# Nanobody binding to a Rhizomicrobium XRE-family regulator

The target was a Rhizomicrobium transcriptional regulator with an XRE-family helix-turn-helix domain, and the sequence used may be only part of the protein. The site was a surface of helices and their connecting loops. All structures were modeled, so every effect on binding described here is a prediction.

Target sequence: MSPKTANAIDTYVAGRLRSYRRQLGLSQADVAKKIGITFQQIQKYEAGINRVGAGRLFQIASLYAIPVQDFFPNGPVADDAAKRSAQTNEVAAFASSIDGLRLCEAFLGIKEAKQRRVILSLIEEIQQQGQRELVSDTV

Starting nanobody: EVQLVESGGGLVQPGGSLRLSCVGSGRSFRYYPVGWYRQAPGQEPEFLARILVDDDTFYADSVKGRFTISRDLAKSTVYLQMDYLKPEDTAVYYCNALPSSSGSLAWGQGTQVTVSS

Here is the predicted structure of the unmutated complex.
């Protein structure tokens, strides 16, 4: 078992961090200031010297408006890539749509768990009504 | 996919002002960082400004103090206000966004800005 396997993924993540930052025209200092760390920490992340923790990666992904999954390889095998691509396309298309973004923003604004559960139940009921209507169309 | 259309370019005298507009497709446009670049013939695009989703702004040193990037979410539009224009500001100006699906910048077609007497 090799402890160096994590370094290959960390190197890939580091490259994506640098690539997205450069595409956005932001300096390492700009990013560091925004997320509250030193530019040396950003520099080490992008060089692959320091591993990026999940919480830190989420902050950076949010800053760049890039899904966290886009910092990782798409998968090593064709079967996994095809499966992920089909499901990812459908979910990603909705999540990036106007309705998807509005839904997420509104839902996150609801702080009480009871209220969130009521909303989810309503969505599920409407979905079930749609399925019943599809079945009844064959009458 | 994000589609971007720039407008507002034209001919202006040195010292003058122009406001460029970048209209993005769909309401999801408000959820992308949007940037402005310019390109003179035979050169690489030069970064000018970026506005983040929280409306924080970043500028290249070459335009800081003269250019201002802003956003109108209701109109799905990002603006570049350019003041105290100089002949060296002559270029095609592009806006861009970084959509999640491609991992690459989506660019508009550009708008020409010419600063001359």

Residues are numbered sequentially along each chain, without an antibody scheme. Each mutant was built on, and compared with, the best design so far, called the parent sequence. All changes were in the nanobody.

## The CDR2 face and neighboring loops

R27Y+S28E+F58Y was a much poorer predicted binder than the starting sequence. In CDR1, R27 had made no consistent contact and S28 had only grazed target I98 and L101, whereas F58 in CDR2 had packed against target L26, D30 and K34. The mutant could not be placed reliably. A new hydroxyl may have disturbed the packing at 58, but the CDR1 changes could also have been responsible.

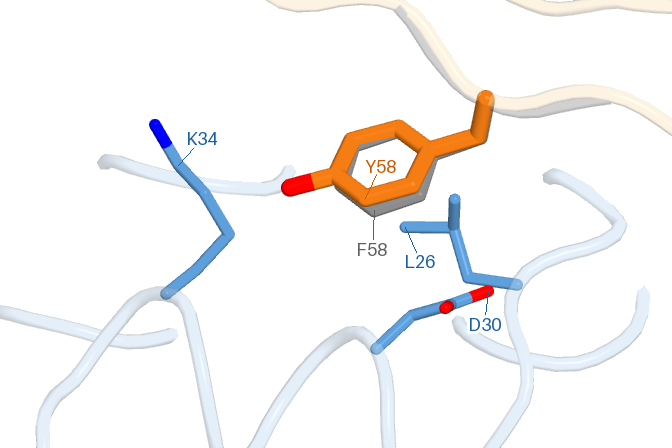
F58Y laid onto the parent pose near target L26, D30 and K34, with the old side chain gray, the new one orange and target residues blue. Only one of the repeated predictions is pictured each time, with dashes for its possible hydrogen bonds; some don't hold up in repeat predictions, and the text doesn't count them.

D54S+F58Y+S100A was strongly disfavored by the calculation. Besides adding the same hydroxyl, it removed the charge behind D54's salt bridge to target K34 and trimmed S100, a CDR3 residue resting on target P67. No dependable pose emerged, so the lost charge was only one plausible cause.

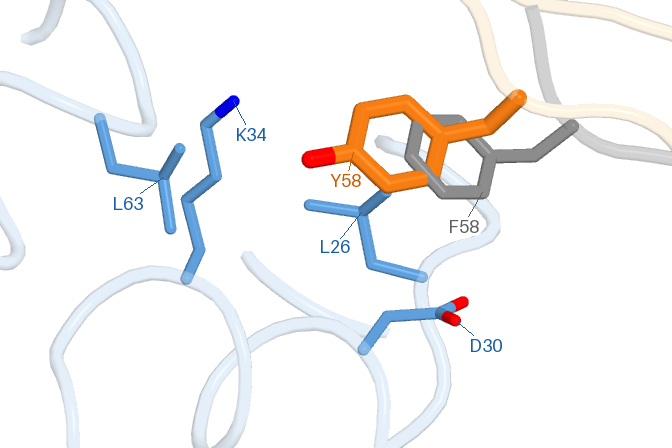
F58Y with target L26, D30, K34 and L63.

D56E+F58L+S100D was predicted to diminish binding sharply. D56 had also formed a salt bridge with target K34, and glutamate kept the charge but moved it outward. Leucine replaced the flat ring at 58, and aspartate put an acid where serine had met target P67. The pose was too uncertain to separate these effects.

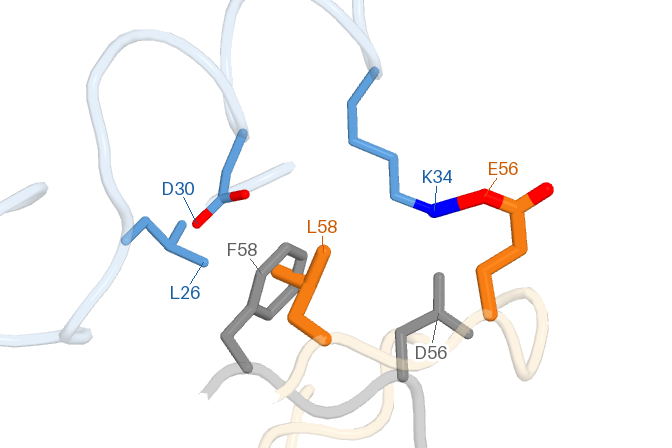
F58L and D56E with target L26, D30 and K34.

The calculation heavily disfavored R50L+S100Y. R50 in CDR2 had hydrogen-bonded to the backbone of target Q23 and L24 and lain against L24. A leucine side chain cannot donate such bonds, which may explain why the complex had no credible pose, although the ring replacing S100 beside target P67 may have contributed.

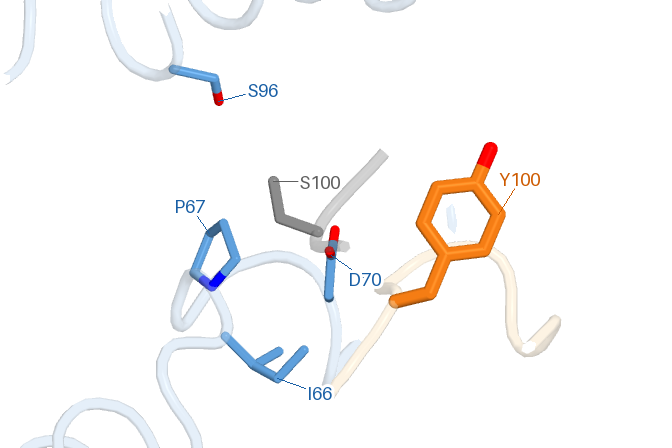
S100Y laid onto the parent pose near target I66, P67, D70 and S96.

## CDR1 and the CDR3 loop

S28I gave a poorer predicted binder. Serine had brushed target I98 and L101, but isoleucine made no lasting contact despite being more hydrophobic. The backbone hydrogen bond from nanobody G103 to target Q23 also disappeared, suggesting an effect beyond CDR1.

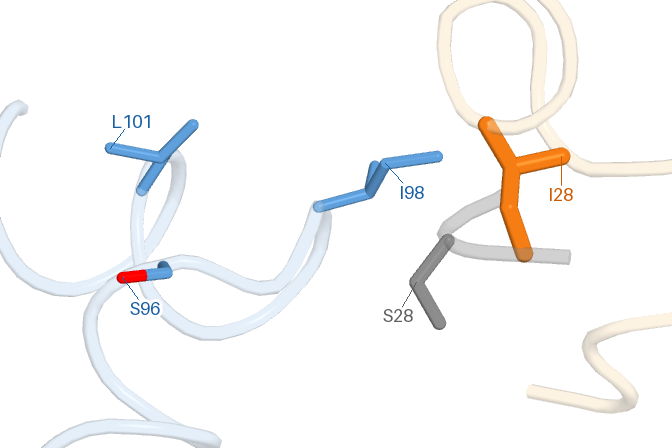
S28I with target S96, I98 and L101.

R27L+F58Q+S104N was predicted to diminish binding greatly. R27 had held no stable contact, and S104 had only skimmed target Q23. The likeliest culprit was therefore the polar, flexible glutamine replacing the ring that had covered target L26, D30 and K34. Without a trustworthy pose, this remained an inference.

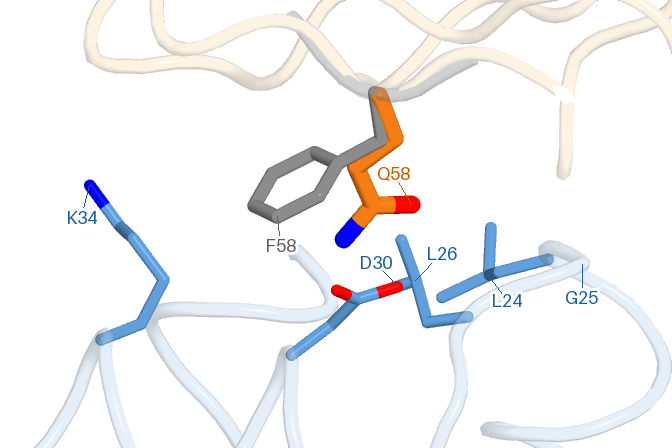
F58Q laid onto the parent pose near target L24, G25, L26, D30 and K34.

S100W+G103F was disfavored by the calculation. It put large aromatic groups in place of the serine on target P67 and the glycine whose backbone had bonded to target Q23. Crowding or reduced loop flexibility might have been the cause, but the mutant's placement was uncertain.

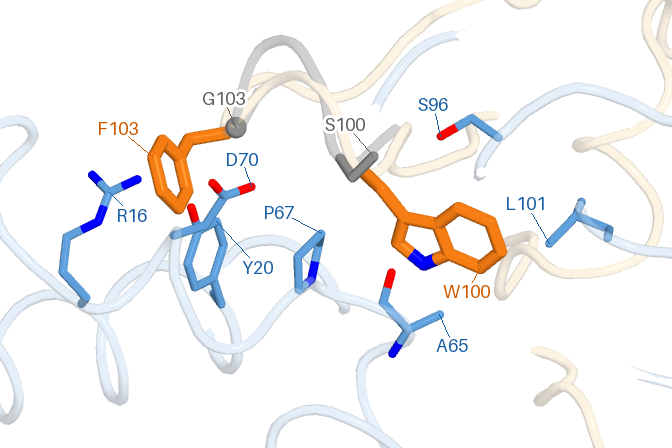
S100W and G103F laid onto the parent pose near target R16, Y20, A65, P67 and D70.

V34M was predicted to boost binding and became the parent sequence. Neither valine nor methionine at this CDR1 position touched the target consistently, so direct contacts did not explain the gain. Methionine may have altered the packing that supports the loops.

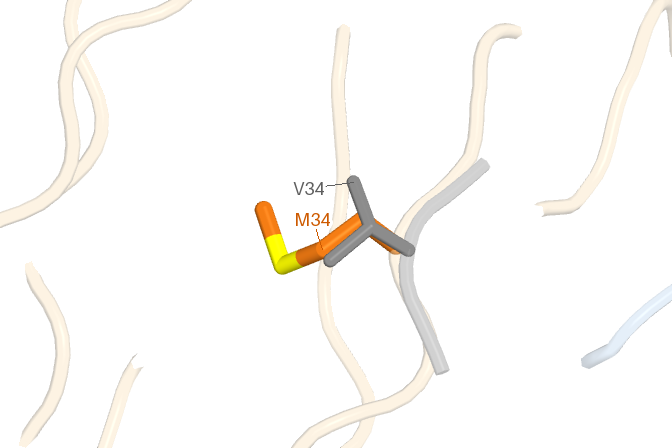
V34M, with no target residue close enough to be drawn.

Y31N+S101G+G103S was a better predicted binder and was carried forward. Nanobody Y31, which had contacted target L101 and E105 at the start, only grazed target A65 in the V34M parent, and asparagine did the same. In CDR3, S101 had made no stable contact, while glycine lightly touched target P67 and D70. G103 had by now only brushed target R16, Y20 and Q23, and S103 restored the backbone hydrogen bond to Q23.

Elsewhere, the S102 backbone bonded to target Y20 and framework F47 gained packing on target L24, although S100 stopped packing on target P67. Moving the glycine may have let CDR3 settle into a better shape, but no single change could be credited.

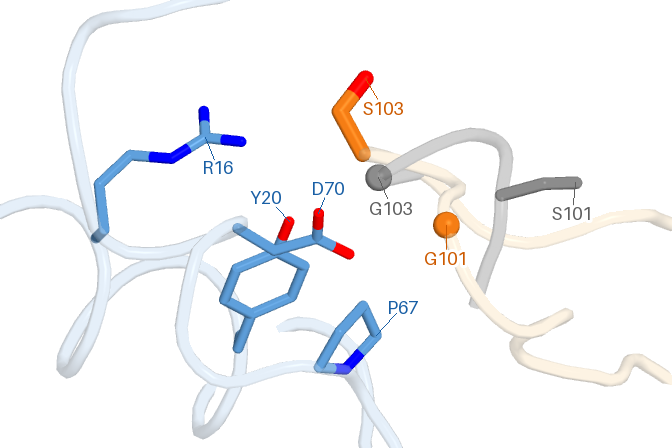
G103S and S101G with target R16, Y20, P67 and D70.

## CDR2 and the base of CDR3

V53L left predicted binding essentially unchanged and was not kept. Leucine packed against target A65, which valine had only just reached, and S100 returned to target P67. The added contact brought no clear benefit.

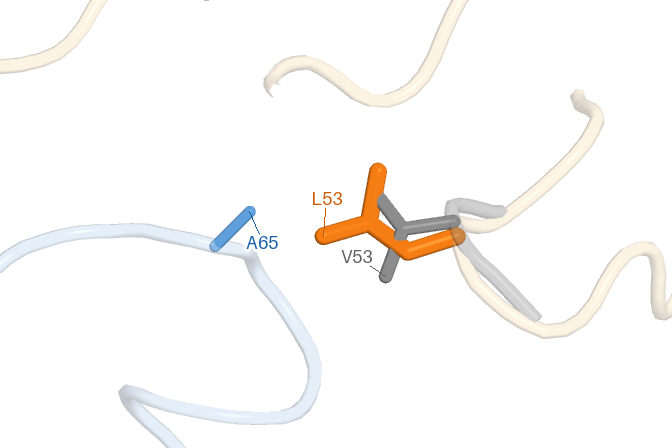
V53L beside target A65, with the old binder laid onto the new pose.

D54E was a far poorer predicted binder. Aspartate had formed a salt bridge with target K34, but glutamate made no steady contact. F47's packing on target L24 and the S102 backbone bond to target Y20 were also lost. Since the charge was unchanged, this position appeared sensitive to side-chain length.

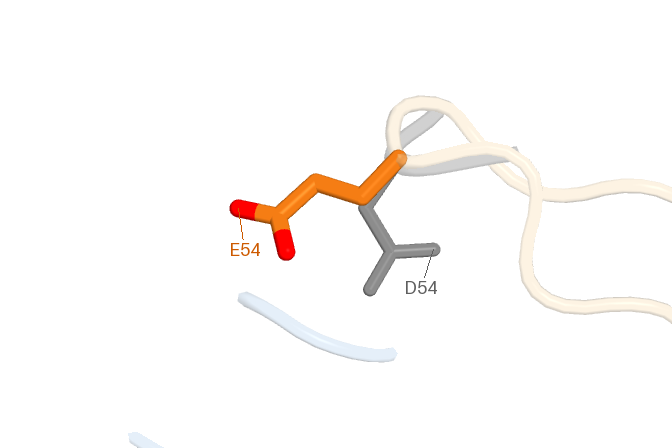
D54E, with the old binder laid onto the new pose and no target residue close enough to be drawn.

V53I+G101S+L105F was strongly disfavored by the calculation. I53 lost valine's light touch on target A65, and S101 lost glycine's on target P67 and D70. Nanobody L105 had both packed on target Q23 and bonded to it through the backbone, but phenylalanine kept only the packing. The backbone bonds from S102 to target Y20 and from S103 to target Q23 vanished, as did L98's packing on Y20. CDR3 seemed to have slipped, though the responsible change was unclear.

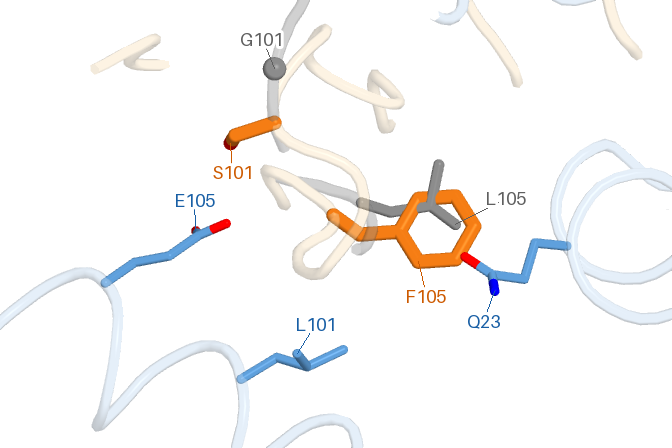
L105F and G101S near target Q23, L101 and E105, with the old binder laid onto the new pose.

L105K was predicted to diminish binding severely. Like phenylalanine, lysine still packed on target Q23 but lost the backbone hydrogen bond. The contacts from F47 to target L24 and from S102 to target Y20 went too. Leucine's compact, branched shape may have helped hold the CDR3 backbone in position.

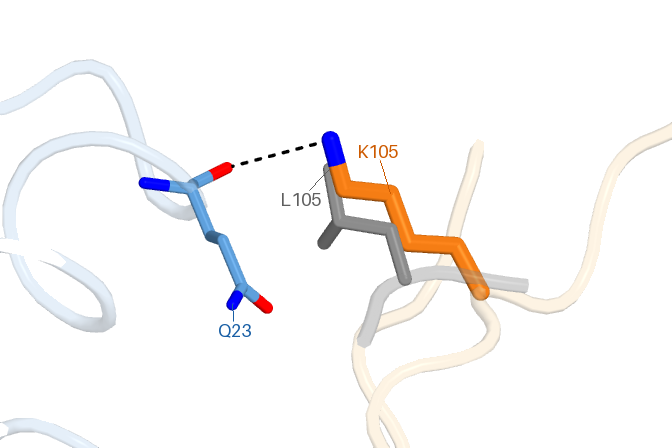
L105K beside target Q23.

L52F produced a much poorer predicted binder. Leucine had only lightly touched target K34 and L63, yet the mutant had no reliable pose. A rigid ring may have crowded this spot next to the salt bridges on K34.

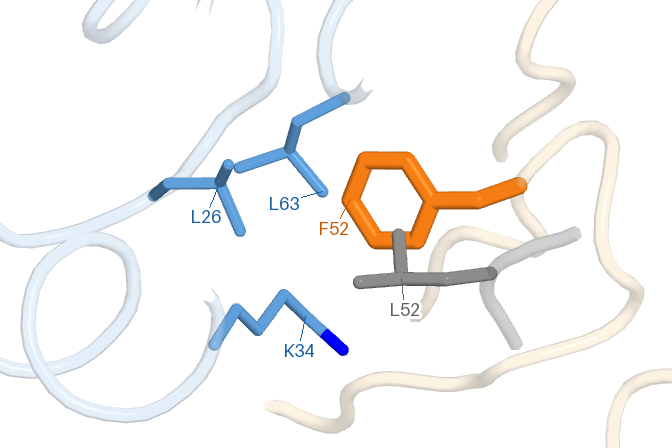
L52F with target L26, K34 and L63.

## The CDR3 tip and accompanying changes

S28T+V53L+S100R was favored by the calculation and became the parent sequence. Position 28 stayed out of steady contact, and L53 again packed on target A65. Where S100 had only grazed A65, arginine hydrogen-bonded to its backbone and packed on target P67. Since V53L alone had been neutral, arginine was the likeliest contributor, though it was never tested alone. Its slender, flexible chain can lie along a proline while its tip donates hydrogen bonds.

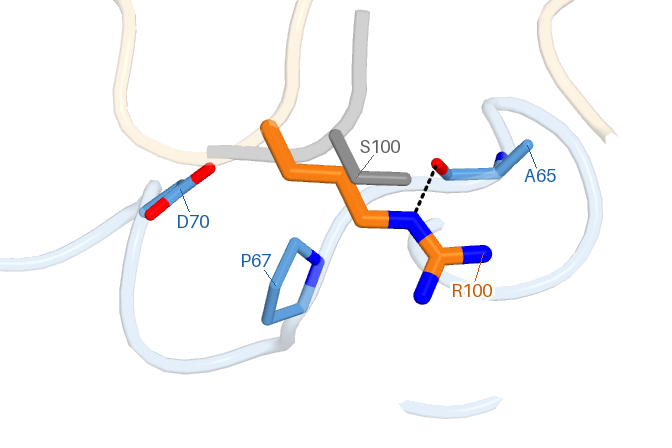
S100R with target A65, P67 and D70.

F29L+S102R was predicted to boost binding further and was kept. Position 29 in CDR1 made no consistent contact before or after. R102 retained serine's backbone bond to target Y20 and reached target D80, packing against it and forming a salt bridge. The pose shifted, and nanobody P33 gained packing on target Y64. The new charge pair offered a plausible explanation, but an indirect effect of F29L could not be excluded.

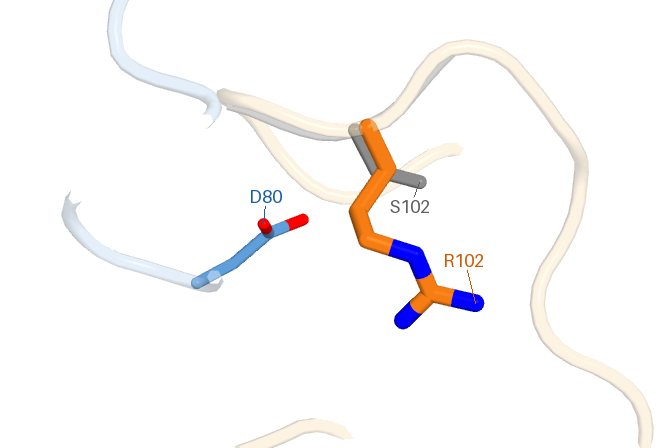
S102R beside target D80, with the old binder laid onto the new pose.

## The whole interface

The best design carried S28T+F29L+Y31N+V34M+V53L+S100R+S101G+S102R+G103S. It was a far better predicted binder than the starting sequence, and its interface was modeled with confidence.

Final nanobody: EVQLVESGGGLVQPGGSLRLSCVGSGRTLRNYPMGWYRQAPGQEPEFLARILLDDDTFYADSVKGRFTISRDLAKSTVYLQMDYLKPEDTAVYYCNALPRGRSSLAWGQGTQVTVSS

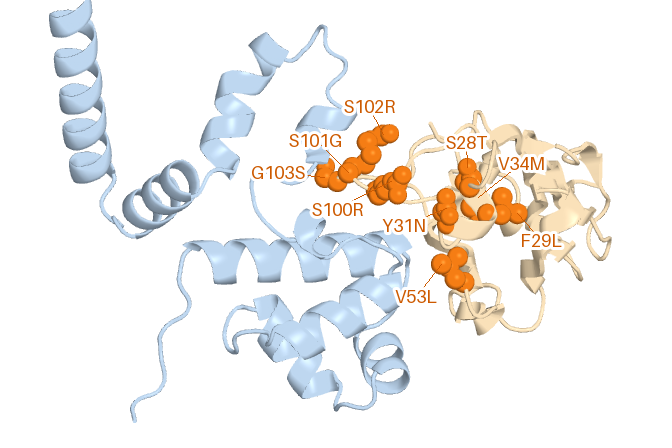
The final complex, with the target pale blue, the binder pale orange and side chains that differ from the start as orange spheres.

The predictions favored a binder that surrounded target Q23 and L24 with hydrogen bonds. Nanobody Y37 and R50 bonded to the target backbone there, and the backbones of S103 and L105 bonded to Q23. Hydrophobic side chains covered the surface around them: F47 on target L24 and G25, L98 on target Y20 and I66, and P33 on target Y64 and A65. Target K34 was best met by short acids at 54 and 56, with phenylalanine at 58 lying across target L26, D30 and K34.

At the CDR3 tip, the favored design placed arginine at 100 against target P67, glycine at 101 with its backbone bonded to target D70, and arginine at 102 paired with target D80. Methionine at 34 helped without a steady target contact.

The clearest changes to avoid, each disfavored on its own, were a longer acid at 54, phenylalanine at 52, lysine at 105 and, less severely, isoleucine at 28. Replacing R50, D56 or F58, or putting aromatic rings at 100, 103 or 105, was also disfavored by the calculation, but these changes were only tested in combinations.